The target is the large ribosomal subunit protein uL29 of Salinispora tropica, or possibly one domain of it: MAAGVKAAELRELSEEELVTKLREAKAELFNLRVQAATGQLDNNRRLQVIRREIARIYTIMRERELGLSAAPTEVTAG

The starting binder, and first baseline, is a nanobody (VHH): QVQLVESGGGLVQAGGSLRLSCAASGYTSSIDDYGWYRQAPGKERELVAGIDLRVGLTYYADSVKGRFTISRDNAKNTVYLQMNSLKPEDTAVYYCAALDVDDFFKVYWGQGTQVTVSS

The site is a helical surface on which the target's nonpolar Phe30, Val34 and aromatic Tyr58 lie among the basic Arg23, Lys26, Arg33 and Arg51. Residues are numbered sequentially along each chain, not by an antibody scheme. All structures and effects on binding described here are computed by a predictive model, and none is measured.

Initially, the binder's Asp33 in CDR1 and Asp52 in CDR2 form salt bridges with target Lys26, while other CDR2 residues cover target Val19, Arg23, Tyr58 and Met61. CDR3 lies across target Leu29, Phe30, Arg33, Arg51 and Ile54. The framework also takes part, resting Tyr37 and Trp109 against target Phe30.

## Trial 1: F105G

The CDR3 swap F105G leaves predicted affinity about the same. Phe105 lies against target Leu29, Arg51 and Ile54 and makes a backbone hydrogen bond to Arg33, whereas glycine only grazes Arg33. Binder Leu99 also loses target Leu29, but binder Asp32 gains a salt bridge with target Lys26, which may offset the lost packing. The baseline keeps Phe105.

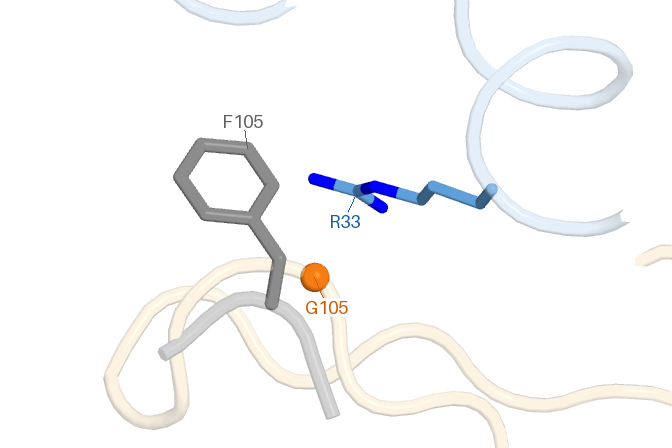
F105G near target Arg33, with the old binder laid onto the new pose; in the close-ups, the old side chain is gray, the new one orange and target residues blue. Throughout, dashed lines are the polar contacts of just the one model drawn; the text goes by what most predictions agree on, which may be fewer bonds.

## Trial 2: V107L

With V107L in CDR3, the design is predicted to bind about as well as the baseline. Valine contacts target Arg33, while the longer leucine meets Phe30 instead, and binder Phe104 loses its backbone hydrogen bond to target Arg33. The exchange seems to bring no net benefit, and valine stays.

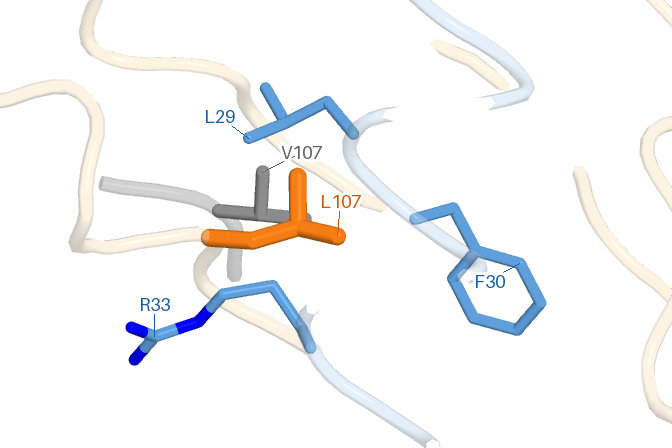
V107L with target Leu29, Phe30 and Arg33.

## Trial 3: Y59G

Predicted affinity falls with Y59G in CDR2. Tyr59 rests against target Arg23, a favorable kind of pairing because an aromatic ring offers a broad surface to arginine's long chain and flat charged end. Glycine cannot supply that surface, which probably accounts for the fall, although the variant's pose is too uncertain to confirm it. Tyr59 is retained.

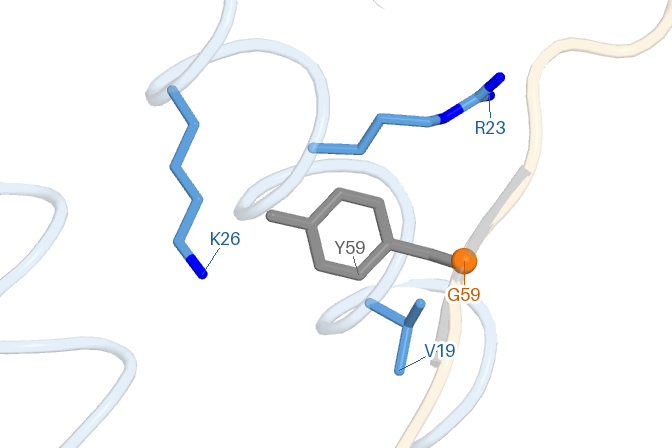
Y59G, laid onto the earlier design's pose, with target Val19, Arg23 and Lys26.

## Trial 4: V107F

By the model, V107F makes the nanobody neither more nor less likely to bind. Valine's contact with target Arg33 gives way to a ring that merely brushes Phe30 and Arg33. The larger side chain evidently finds no snug fit here, and the baseline stands.

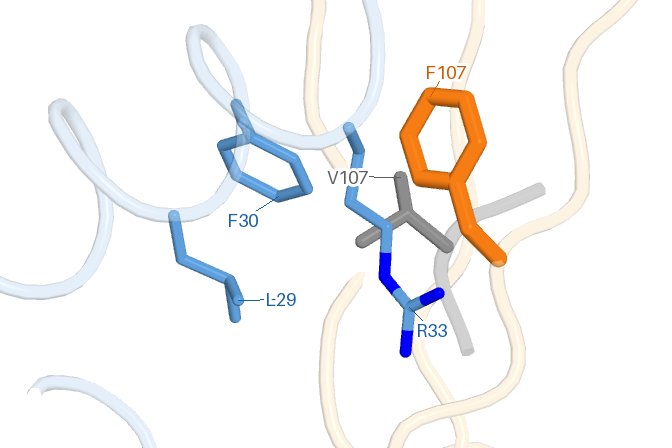
V107F beside target Leu29, Phe30 and Arg33.

## Trial 5: F104R

The CDR3 swap F104R has little effect on predicted affinity. Phe104 uses its backbone to hydrogen-bond with target Arg33 and Arg51, while the new arginine makes only glancing contact with Arg33. Losing these bonds and adding positive charge near a basic patch might be expected to hurt, so the contacts do not explain the tolerance. The swap is not adopted.

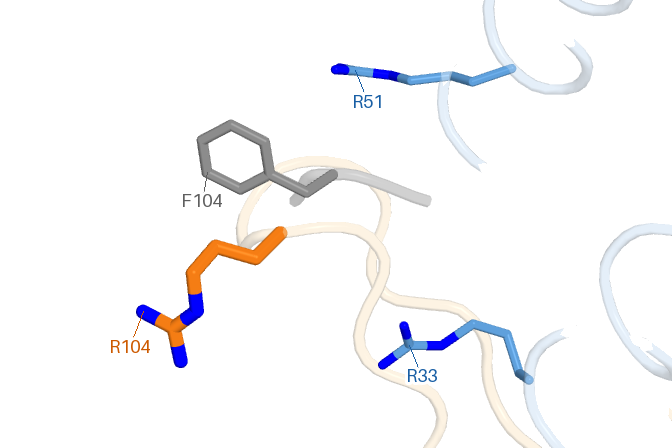
F104R with target Arg33 and Arg51.

## Trial 6: D52I

The variant carrying D52I in CDR2 is predicted to bind much as the baseline does. Asp52 forms a salt bridge with target Lys26 and a hydrogen bond with Tyr58, neither of which isoleucine's side chain can make. Nonpolar contact might compensate, but the model does not place this variant reliably. The baseline is unchanged.

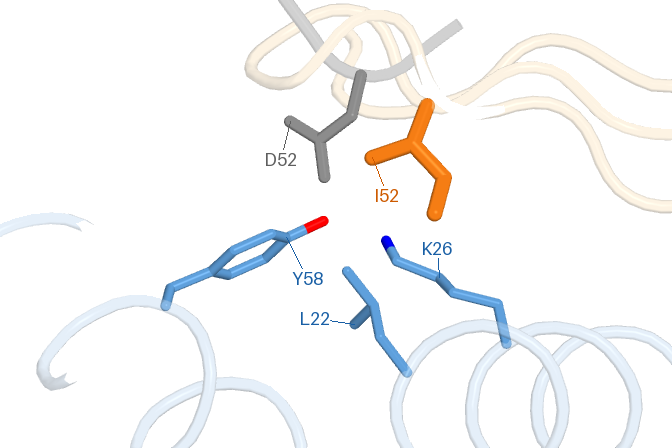
D52I among target Leu22, Lys26 and Tyr58.

## Trial 7: V55I

With V55I in CDR2, predicted affinity rises, and the variant becomes the baseline. Isoleucine meets the same target residues as valine, Tyr58 and Met61, but the pose shifts. Binder Leu47, Asp52 and Leu57 gain packing against target Phe30, Lys26 and Arg23, respectively. Meanwhile binder Leu99 and Phe105 leave target Leu29, and Phe105 gives up its backbone hydrogen bond to target Arg33. The benefit may come from this reseating as much as from the extra methylene group.

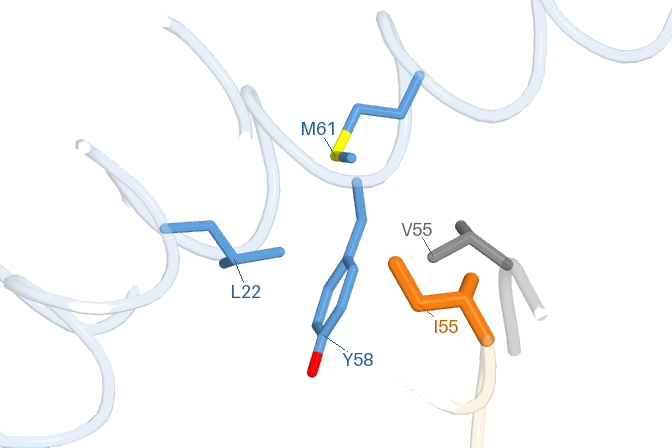
V55I with target Leu22, Tyr58 and Met61.

## Trial 8: D52N

The design with D52N is predicted to bind worse and is set aside. In this baseline, Asp52 lies against target Lys26 and Tyr58 and hydrogen-bonds to the latter; the asparagine variant has no dependable pose. Since isoleucine is tolerated in the starting design, lost charge alone is an incomplete explanation. Asparagine may give up the attraction to lysine without offering nonpolar surface in return.

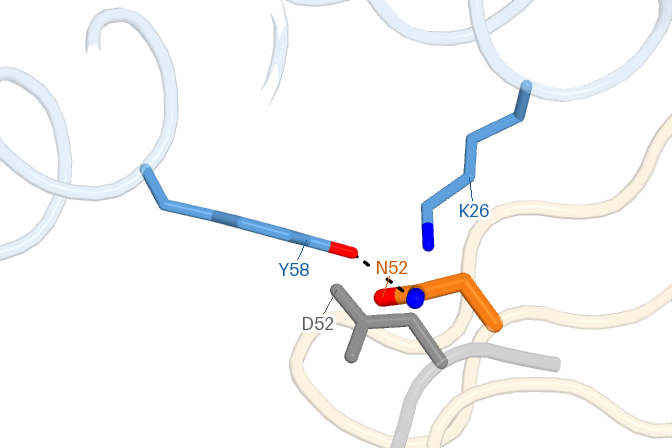
D52N beside target Lys26 and Tyr58.

## Trial 9: L99V

Predicted affinity holds steady with L99V in CDR3. Leucine and valine both contact target Phe30 and Arg33, so the shorter aliphatic side chain appears sufficient to cover this patch. The baseline retains leucine.

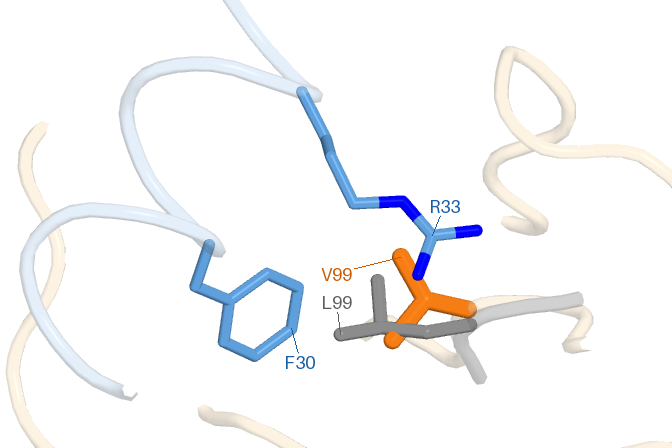
L99V with target Phe30 and Arg33.

## Trial 10: L57R

The CDR2 swap L57R leaves the nanobody about as likely to bind, by the model. Leucine sits against target Leu22 and Arg23, whereas arginine forms salt bridges with target Glu15 and Glu16, and the pose moves. Binder Arg45 gains target Val34, and binder Leu99 and Phe105 regain target Leu29. However, binder Tyr37 loses target Val34, and binder Leu47 loses target Ala27 and Phe30. Gains and losses appear to cancel, and Leu57 stays.

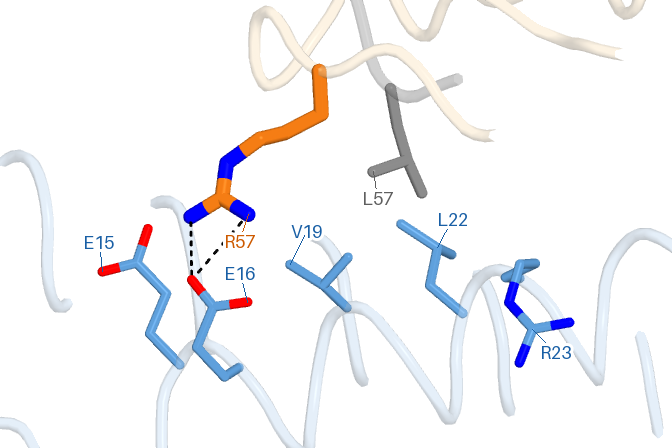
L57R with target Glu15, Glu16, Val19, Leu22 and Arg23.

## Trial 11: F104L

With F104L in CDR3, the design is predicted to bind far better and becomes the baseline. Before the swap, Phe104 contacts target Leu29, Arg33, Leu47 and Arg51. Leucine keeps all but Leu29 and preserves the backbone hydrogen bond to Arg33, which also gains a contact from binder Val107. A smaller, flexible hydrophobe may fit here more easily than a rigid ring or a charged arginine, though such modest contact changes do not explain the size of the gain.

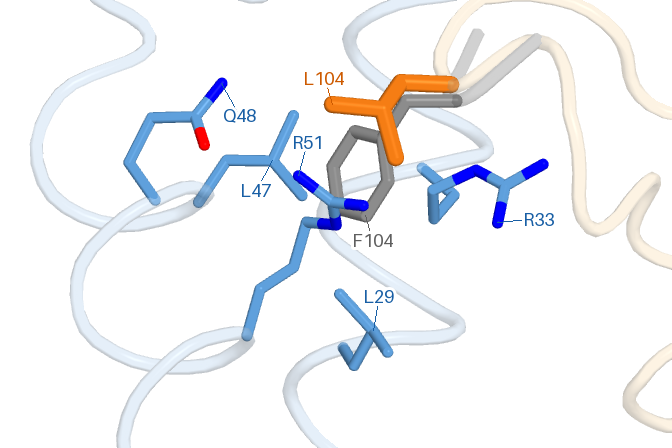
F104L among target Leu29, Arg33, Leu47, Gln48 and Arg51.

## Trial 12: D100S

The CDR3 swap D100S makes binding less likely, by the model. Serine keeps aspartate's backbone hydrogen bond to target Arg33, but binder Val107 loses its contact with that arginine. The carboxylate may help by shaping the loop or by attracting the basic surface from a distance. Asp100 is kept.

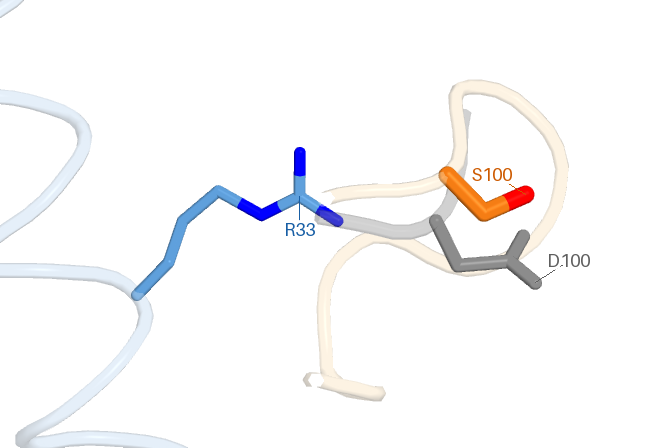
D100S beside target Arg33.

## Trial 13: D52W

Predicted affinity rises with D52W, which is carried into the baseline. Aspartate's salt bridge to target Lys26 and hydrogen bond to Tyr58 are replaced by an indole ring lying against Leu22, Lys26 and Tyr58. Binder Val107 loses target Arg33, so that contact is not required for a favorable prediction. Taken together, the swaps at 52 suggest that nonpolar surface can repay the lost charge: asparagine offers too little, isoleucine about enough and tryptophan more, although each is compared with a different baseline.

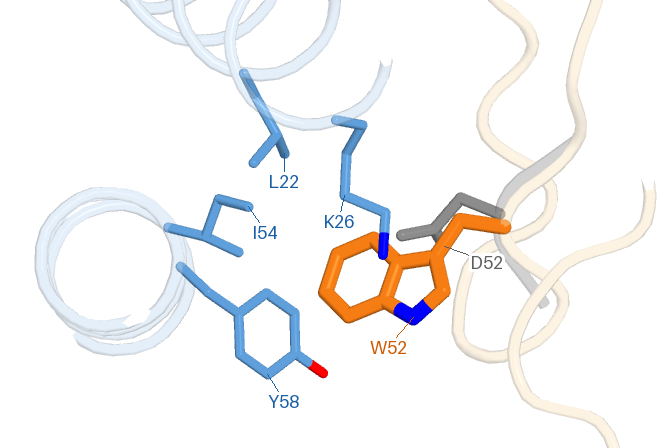
D52W with target Leu22, Lys26, Ile54 and Tyr58.

## Trial 14: D32Y

With D32Y in CDR1, the design is predicted to bind far worse. Asp32 only skims target Lys26, and tyrosine finds no stable partner. The larger changes lie elsewhere: binder Trp52 leaves target Leu22 and Tyr58 for Ala27, Phe30 and a hydrogen bond to the Arg23 backbone, while binder Leu47 loses target Phe30. The bulky tyrosine may therefore act indirectly, by dislodging the tryptophan. The swap is discarded.

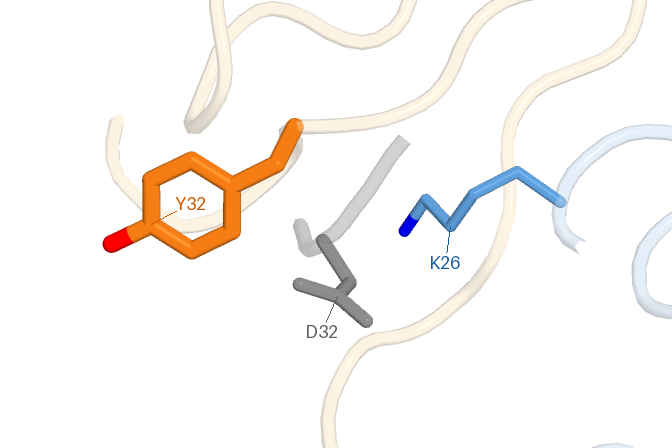
D32Y near target Lys26.

## Trial 15: D32T

The swap D32T leaves predicted affinity essentially unchanged. Aspartate's faint contact with target Lys26 goes, and threonine makes no lasting contact of its own. The charge at 32 thus seems dispensable, which supports bulk as the difficulty with tyrosine. Asp32 remains.

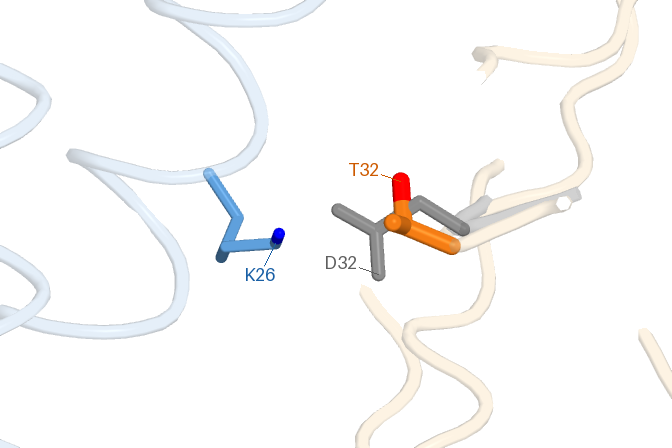
D32T near target Lys26.

## Trial 16: V107E

Predicted affinity falls sharply with V107E. In this baseline, Val107 sits against target Val34 and Ala37, both nonpolar; the glutamate variant cannot be placed with confidence. Burying a carboxylate there would strip away its water without supplying a polar partner. That is a plausible cause, consistent with the earlier tolerance of leucine and phenylalanine. Valine is retained.

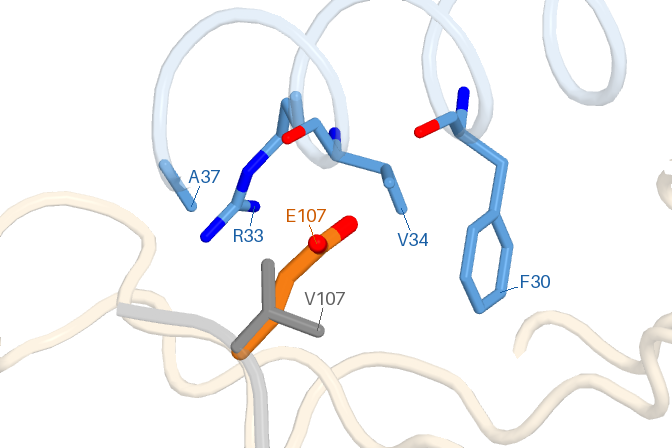
V107E, laid onto the earlier design's pose, with target Phe30, Arg33, Val34 and Ala37.

## Trial 17: K106R

By the model, binding is about equally likely with K106R in CDR3. Lysine and arginine each make only marginal contact with target Arg33. Conserving the charge at a peripheral position presumably changes little, and the baseline keeps lysine.

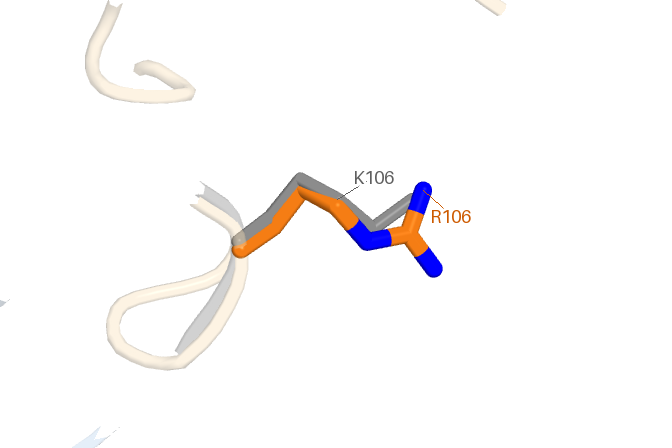
K106R, with no target residue close enough to be drawn.

## Trial 18: L57I

The L57I variant is predicted to bind about as well as the baseline. Leucine contacts target Leu22 and Arg23, while isoleucine, which branches nearer the backbone, meets Val19 instead. These neighboring patches appear to serve similarly well, and the swap is not carried forward.

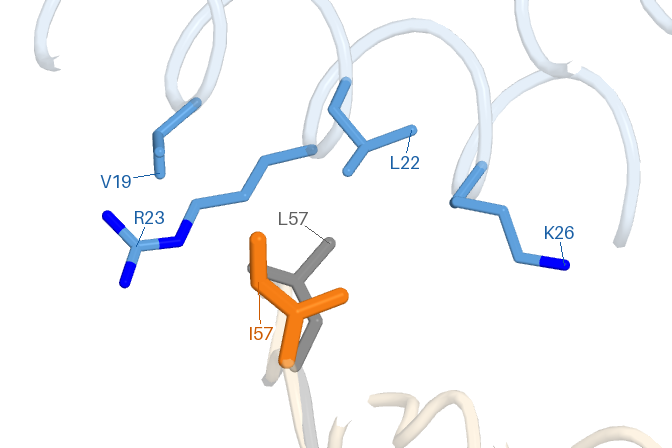
L57I among target Val19, Leu22, Arg23 and Lys26.

## What the predictions favor

The best design carries V55I, F104L and D52W, has a confidently modelled interface, and is predicted to bind far better than the start: QVQLVESGGGLVQAGGSLRLSCAASGYTSSIDDYGWYRQAPGKERELVAGIWLRIGLTYYADSVKGRFTISRDNAKNTVYLQMNSLKPEDTAVYYCAALDVDDLFKVYWGQGTQVTVSS

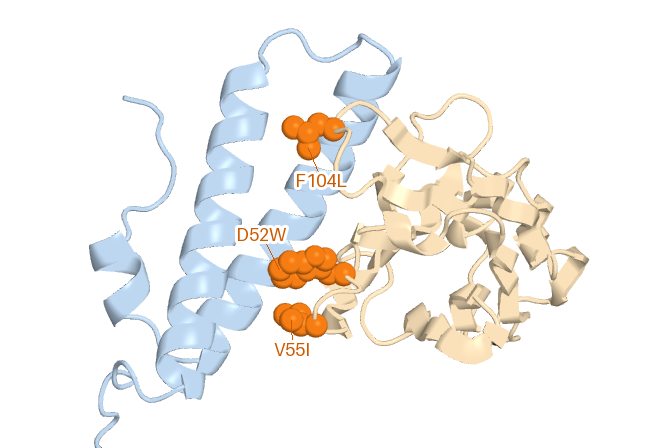
The whole final complex, with the target pale blue, the binder pale orange and the side chains changed by D52W, V55I and F104L as orange spheres.

Although the site is rich in basic residues, the predictions favor well-fitted nonpolar side chains, which can lie along the hydrocarbon portions of lysine and arginine. In CDR2, this means tryptophan at 52 against target Leu22, Lys26 and Tyr58, isoleucine at 55 against Tyr58, and tyrosine at 59 across Arg23, Lys26, Ala27 and Phe30. In CDR3, it means leucine at 104 against target Arg33 and Arg51, an aliphatic residue at 99 against Phe30 and Arg33, and a hydrophobe at 107 beside Val34 and Ala37. Framework Tyr37, Leu47 and Trp109 complete the modelled cover over target Phe30 and Val34, though no swap tests them.

Polar contacts accompany this packing. Binder Asp33, also untested, pairs with target Lys26, and the backbones of binder Asp100, Asp103 and Leu104 hold target Arg33, with aspartate preferred to serine at 100. Binder positions 57, 105 and 106 tolerate the swaps tried, and new salt bridges from 57 bring no net predicted gain. The predictions disfavor removing the ring at 59 or placing a small neutral amide at 52, and they weigh most heavily against a bulky aromatic at 32 and a negative charge at 107.